# Shaping a minibinder for a greasy helical surface

A phenylalanine hangs from the very end of the target chain, beside a stretch of largely hydrophobic helices. The target is a CPBP family intramembrane glutamic endopeptidase from Symbiobacterium terraclitae, and the binder is a 90-residue, three-helix miniprotein.

Target sequence: MDLFLQNGFSEEFLFRGALQTRLSQLLGDGWGLVLASLVFGIVHLGLNTKSLGGDYLAGLAASVVFQATSGLLFGLTFMRTRSLIAPTEVHIVRNMMF

Starting binder: DDIIDKIIDKLEDIVEKPAKSLQKIKASDSKAEVKKILIESLEDIAEVKEDNIEELEADPDESDDEKAARFALKVFLKLAEAALKAVKAN

The two are predicted to dock like this:
């Protein structure tokens, strides 16, 4: 439970507060959204591949479905609200589904 | 913008569907069924993102936030299609 809640806030602080924000300043909001979402997916690729018995392509698909898509959701919510509150709430709810 | 809120709502639905299916699979302990659910989810992602891109392209007064969302959706459409091809080929 503690890692579950800490993970949601810590990840949004990192991916939206730091990464998406800085990439948007450098490259525009479009690339900020894309790159923050992709990095979120990429950092979970190893775990997803391991969970699927070493099937790298299934792991990639899982990273797209569960992390990159969720990253886009969180990033749009962050861009829309200009705050870490809303994307953190959505992220914690999403984590509770797993 | 109403279109961005609509996209946010659709993405919430897309994430919920495979999460529910995965809970059933954890009970059955089937890795082959997880792959099938992932393929179905990638197909759903590609269809929804394509529909929302068309809606944004039809809007002549697209805001800066909407332009960013359209760009990101185009990239995720291509990503979903590439992942789908790769998973089906292997």
């Amino acid at each position: 439970m503690d890692l579950f809640l800490q993970n949601g806030f810590s990840e949004e602080f990192l991916f939206r507060g730091a990464l998406q924000t800085r990439l948007s300043q450098l490259l525009g909001d479009g690339w900020g959204l894309v790159l923050a979402s992709l990095v979120f997916g990429i950092v979970h690729l190893g775990l997803n591949t391991k969970s699927l018995g070493g099937d790298y392509l299934a792991g990639l698909a899982a990273s797209v479905v569960f992390q990159a898509t969720s990253g886009l959701l969180f990033g749009l919510t962050f861009m829309r609200t200009r705050s870490l509150i809303a994307p953190t709430e959505v992220h914690i709810v999403r984590n509770m589904m797993f | 913008d109403d279109i961005i809120d609509k996209i946010i709502d659709k993405l919430e639905d897309i994430v919920e569907k495979p999460a529910k299916s995965l809970q059933k699979i954890k009970a059955s302990d089937s890795k082959a069924e997880v792959k099938k659910i992932l393929i179905e989810s990638l197909e759903d992602i590609a269809e929804v993102k394509e529909d929302n891109i068309e809606e944004l392209e039809a809007d002549p007064d697209e805001s800066d936030d909407e332009k960013a969302a359209r760009f990101a959706l185009k990239v995720f459409l291509k990503l979903a299609e590439a992942a789908l091809k790769a998973v089906k080929a292997n």

Nothing here is measured in a lab: every structure and outcome is a computed prediction. Each trial makes substitutions in the binder, starting from the best design so far.

## Trial 1

Problem: Which word describes the predicted binding effect of p.Asp1Tyr + p.Gln23His + p.Lys31Gly?

Solution: None, so the starting design stays. Binder position 1 loses a backbone hydrogen bond with target Arg80, and position 23 loses one with target Met97. Position 31 gives up only faint contacts. These interactions may be dispensable, or offset by new helix 1 packing.

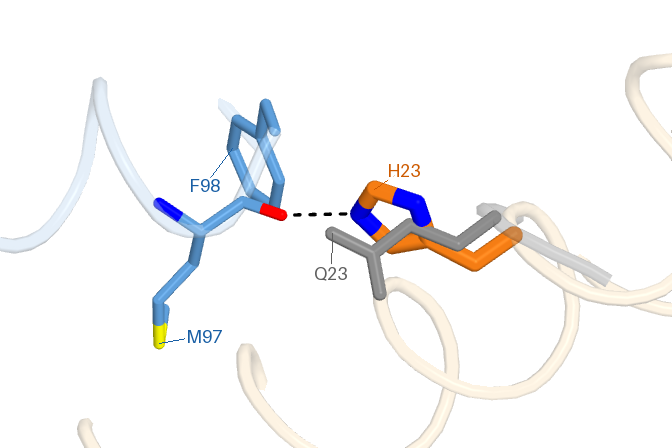
p.Gln23His near target Met97 and Phe98, with the old side chain gray, the new one orange and target residues blue. Throughout, dashed lines are the polar contacts of just the one model drawn; the text goes by what most predictions agree on, which may be fewer bonds.

## Trial 2

Problem: Does p.Glu16Asp + p.Lys26Phe + p.Ser41Pro reduce predicted affinity?

Solution: Yes, sharply. The variant has no reliable modelled placement, so contacts cannot explain it. Proline may distort helix 2 where binder Ser41 rests against target Val65, but it is not tested alone.

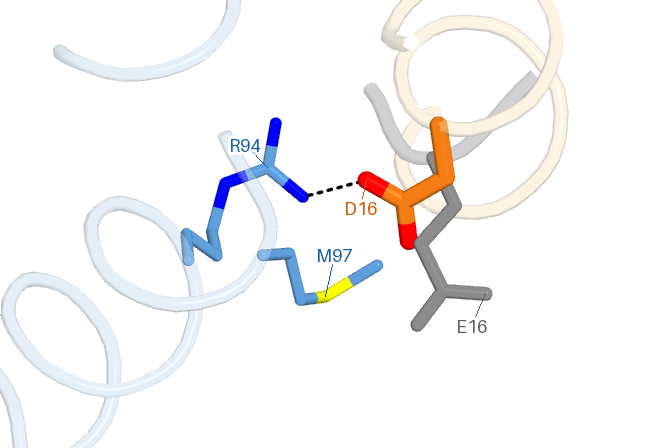
p.Glu16Asp with target Arg94 and Met97.

## Trial 3

Problem: For predicted binding, is p.Asp29Gly an upgrade or a downgrade?

Solution: An upgrade, and it is kept. Neither residue at this binder loop position steadily touches the target. Glycine's flexibility may let the helices resettle: binder Ile7 now meets target Leu76, and binder Leu11 and Ile14 reach target Thr69, although some other packing is lost.

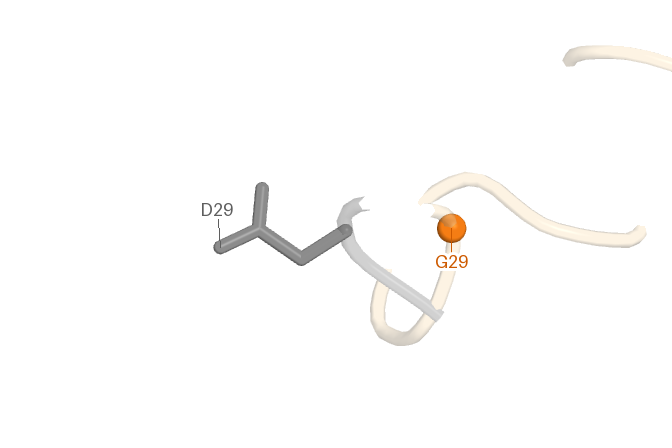
p.Asp29Gly, with the old binder overlaid on the new pose and no target residue near enough to draw.

## Trial 4

Problem: Is predicted binding gained or reduced with p.Ile14Ala + p.Gln23Ala + p.Ser41Asp?

Solution: Greatly reduced. The alanines give up packing on target Thr69 and a hydrogen bond to target Met97, respectively. Binder Asp41 still meets target Val65, now pressing a charge against hydrocarbon. Any of these could contribute.

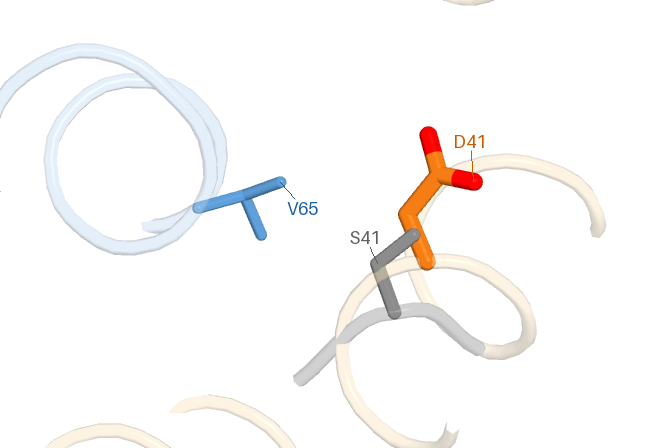
p.Ser41Asp beside target Val65.

## Trial 5

Problem: What is the predicted binding consequence of p.Leu11Gln?

Solution: Decline, and a large one. Binder Leu11, in helix 1, nestles against target Thr69, Leu72 and Leu73, while glutamine only grazes them. In this setting, a polar amide apparently cannot replace that hydrophobic packing.

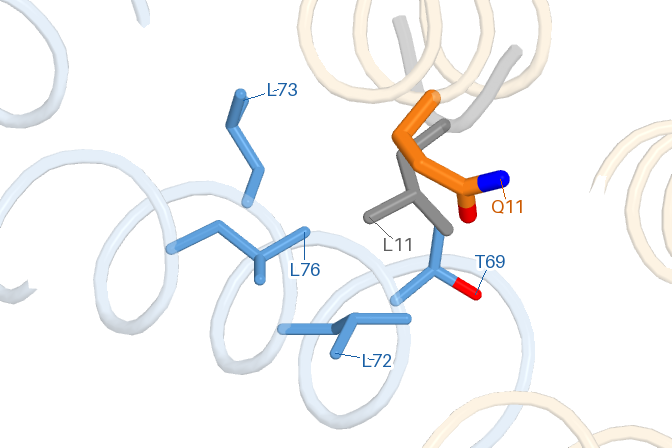
p.Leu11Gln with target Thr69, Leu72, Leu73 and Leu76.

## Trial 6

Problem: Does p.Leu11Gln + p.Pro18Leu + p.Ala19Gly lower predicted affinity?

Solution: No, it seems to rise, and the set is kept. Binder Leu18 retains proline's contacts with target Val65 and Phe66 and adds Thr69. Binder Gln11 now packs against target Leu73, while binder Gly19 loosens from target Phe98.

Since p.Leu11Gln alone does badly, the changes at 18 and 19 together account for the rescue. Replacing proline plausibly regularizes helix 1 while adding hydrophobic surface.

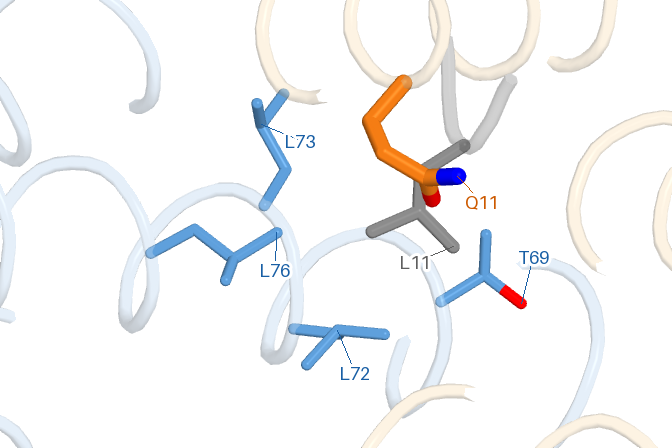
p.Leu11Gln in this combination, near target Thr69, Leu72, Leu73 and Leu76.

## Trial 7

Problem: Is p.Ser21Ala + p.Leu22His + p.Leu73Ile + p.Ala86Gly an upgrade or a downgrade for modelled binding?

Solution: A downgrade. Binder His22 keeps leucine's contact with target Phe66 but loses Phe98, while binder Ala21 packs more closely on target Phe66. Binder positions 73 and 86 remain marginal. The lost packing, or glycine loosening helix 3, may outweigh the gains.

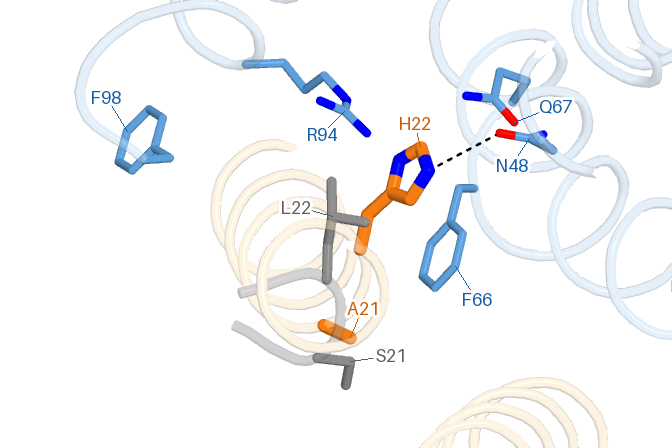
p.Leu22His + p.Ser21Ala with target residues including Phe66 and Phe98.

## Trial 8

Problem: Is computed binding gained or reduced with p.Asp65Glu?

Solution: Neither, so aspartate stays. Glutamate keeps the contact with target Met79, avoids the like charge of target Asp29, and switches its salt bridge from target Arg82 to Arg80. With binder Lys26 also losing a hydrogen bond, the trade looks even.

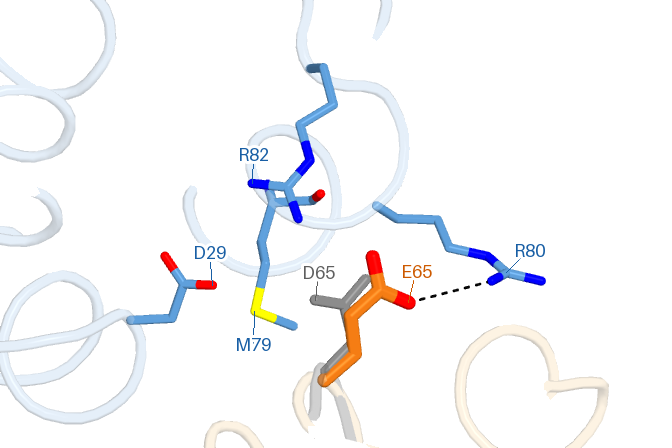
p.Asp65Glu among target Asp29, Met79, Arg80 and Arg82.

## Trial 9

Problem: Which word sums up predicted binding after p.Asp5Glu + p.Ile8Val + p.Asp65Gly?

Solution: Decline, a steep one. Binder positions 5 and 65 lose their salt bridges to target Arg80 and Arg82, and the binder's smaller Val8 no longer reaches target Leu76 or Thr77. Together, these losses probably loosen this end of the interface.

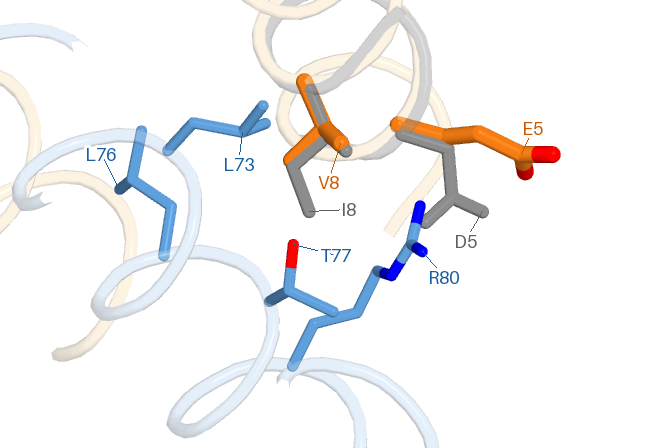
p.Ile8Val + p.Asp5Glu with target Leu73, Leu76, Thr77 and Arg80.

## Trial 10

Problem: Does p.Ile8Arg + p.Leu22Ser + p.Ala72Val + p.Leu79Ala reduce expected affinity?

Solution: Yes, greatly. No dependable complex emerges, so explanations are guesses. Binder Arg8 would bring positive charge near target Arg80, while shrinking binder Leu22 and Leu79 would remove packing against target Phe66, Phe98 and Val64.

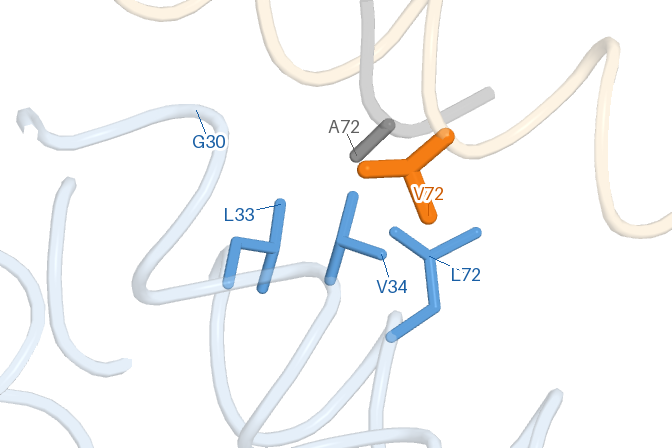
p.Ala72Val with target Gly30, Leu33, Val34 and Leu72.

## Trial 11

Problem: For predicted binding, is p.Glu16Ala + p.Ala72Ser + p.Val87Leu an upgrade or a downgrade?

Solution: An upgrade, and all are carried forward. The binder's longer Leu87 settles against target Leu57 and Ala61, which valine only brushes. Binder Ala16 meets target Met97 without glutamate's charge, and binder Ser72 stays against target Leu33. A closer hydrophobic match may explain the shared gain.

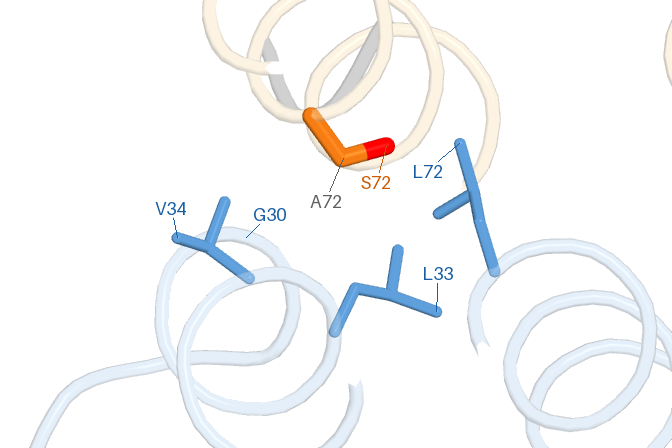
p.Ala72Ser with target Gly30, Leu33, Val34 and Leu72.

## Trial 12

Problem: Is modelled binding gained or reduced with p.Ile4Val + p.Ala69Leu + p.Phe76Tyr?

Solution: Reduced. Binder Phe76, in helix 3, sits among target Val34, Ser37, Leu38, Ala68 and Leu72. Tyrosine abandons most of these and hydrogen-bonds to target Val64 and Thr69, perhaps a poor exchange. The others complicate the picture: binder Val4 slips from target Arg80, and binder Leu69 packs against target Leu76.

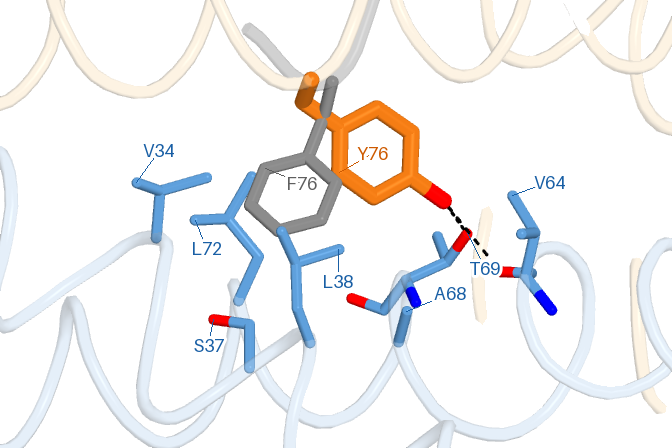
p.Phe76Tyr with target residues including Val34, Leu38, Val64 and Thr69.

## Trial 13

Problem: How does p.Glu12Thr + p.Ile14Leu + p.Leu22Lys + p.Ala68Ser affect predicted binding?

Solution: Improvement, and the set is kept. Binder Leu14 reaches target Thr69, and binder Lys22 preserves packing on target Phe66 and Phe98, presumably through its hydrocarbon stem. Binder Ser68 stays against target Asp29, while binder Thr12 eases off target Leu73. Binder Gln11 and Gln23 also gain hydrogen bonds to the target backbone. No single substitution can claim the credit.

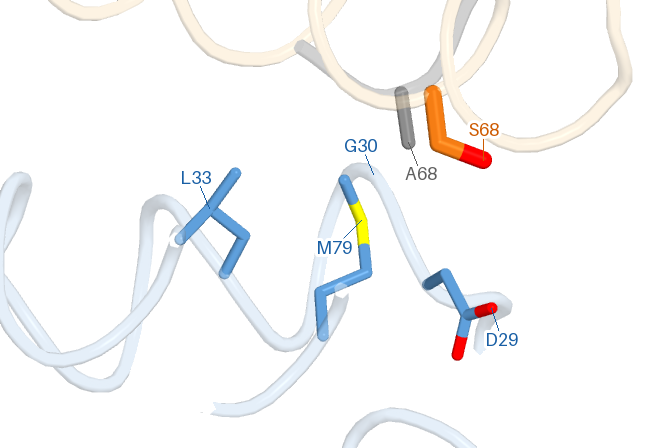
p.Ala68Ser with target Asp29, Gly30, Leu33 and Met79.

## Trial 14

Problem: Does p.Ala16Ile + p.Leu18Gln + p.Ile45Arg weaken predicted affinity?

Solution: Yes, by a wide margin. Binder Gln18 and Arg45 form new hydrogen bonds, but both lose packing on target Thr69. Binder Ile16 still touches target Met97. Burying polar groups beside target Val65 and Phe66 probably costs more than those bonds return.

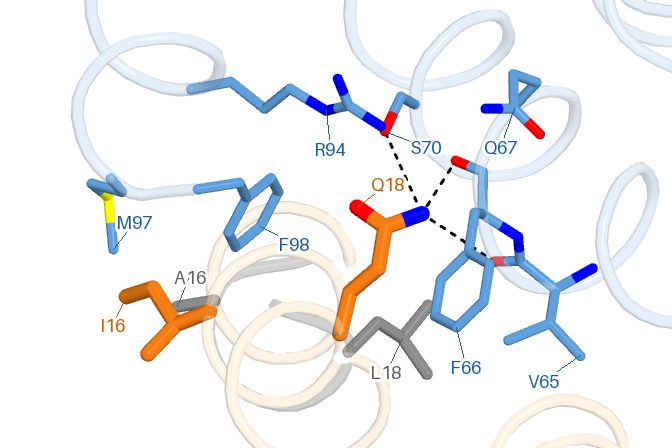
p.Leu18Gln + p.Ala16Ile with target residues including Val65, Phe66, Ser70 and Met97.

## Trial 15

Problem: Is p.Ile45Met + p.Phe76Ala + p.Asn90His an upgrade or a downgrade for computed binding?

Solution: A major downgrade. Binder Ala76 merely skims target Leu72, likely leaving the ring's space empty. Binder Met45 also trades target Thr69 for Val64, so the blame may be shared. Binder His90 stays on target Leu57.

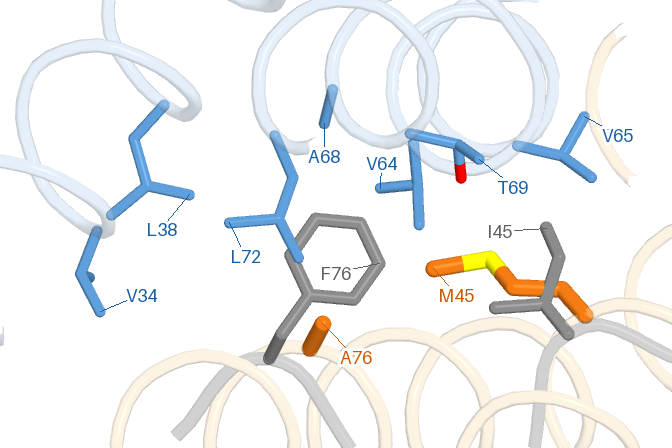
p.Phe76Ala + p.Ile45Met with target residues including Val64, Val65, Thr69 and Leu72.

## Trial 16

Problem: Is predicted binding gained or reduced with p.Lys22Ile + p.Phe76Leu + p.Leu79Trp?

Solution: Reduced. Binder Leu76 holds target Leu38 and Leu72 but misses Val34, Ala68 and Thr69. Binder positions 22 and 79 keep their partners, which suggests, without proving, that position 76 needs the ring's shape as well as its greasiness.

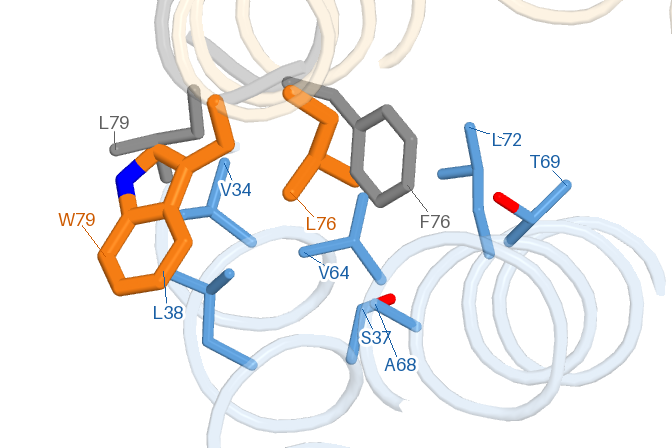
p.Phe76Leu + p.Leu79Trp with target residues including Val34, Leu38, Ala68 and Leu72.

## Trial 17

Problem: Which word captures the predicted binding effect of p.Asp5Gln + p.Lys22Val + p.Ile25Met?

Solution: None, and the set is not kept. Binder Gln5 replaces the salt bridge to target Arg80 with a hydrogen bond. Binder Val22 and Met25 keep the same phenylalanine partners on the target, so these positions appear tolerant.

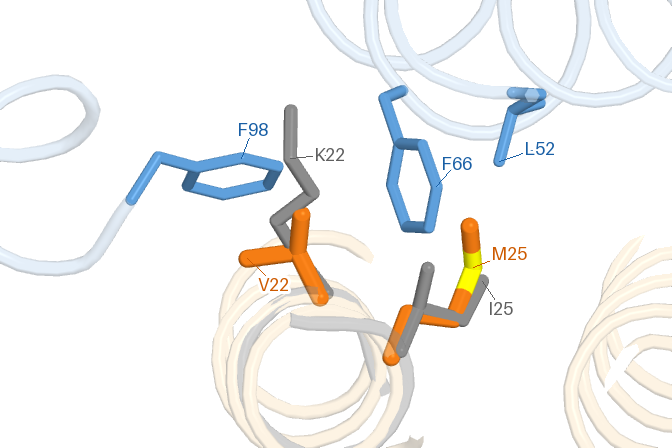
p.Lys22Val + p.Ile25Met with target Leu52, Phe66 and Phe98.

## What this target wants

The overall best design comes from trial 13 and includes the substitutions from trials 3, 6 and 11. It is predicted to bind far better than the start, with a confidently modelled interface.

Final binder: DDIIDKIIDKQTDLVAKLGKSKQKIKASGSKAEVKKILIESLEDIAEVKEDNIEELEADPDESDDEKSARFSLKVFLKLAEAALKALKAN

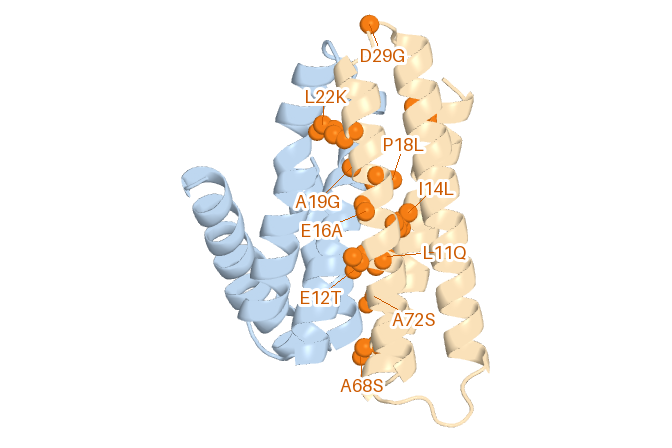
The final complex, with the target pale blue, the binder pale orange and side chains that differ from the start as orange spheres.

The predictions favor a broad hydrophobic core. Binder Phe76 fits among target Val34, Leu38, Ala68, Thr69 and Leu72, while aliphatic side chains at binder positions 14, 18 and 45 cover target Val65, Phe66 and Thr69. Binder Ile8 and Leu87 extend that packing to target Leu76 and Leu57.

At the rim, they favor acidic or hydrogen-bonding partners for target Arg80 and Arg82 at binder positions 5 and 65. Binder position 22 accepts varied side chains that span target Phe66 and Phe98, and glycine suits the binder loop at 29.

They disfavor replacing binder Phe76, putting proline or aspartate at 41, and burying polar groups at 18 and 45, although all of that evidence comes from combined substitutions. Glutamine at binder position 11 is best avoided alone: it fares well only alongside the changes at 18 and 19.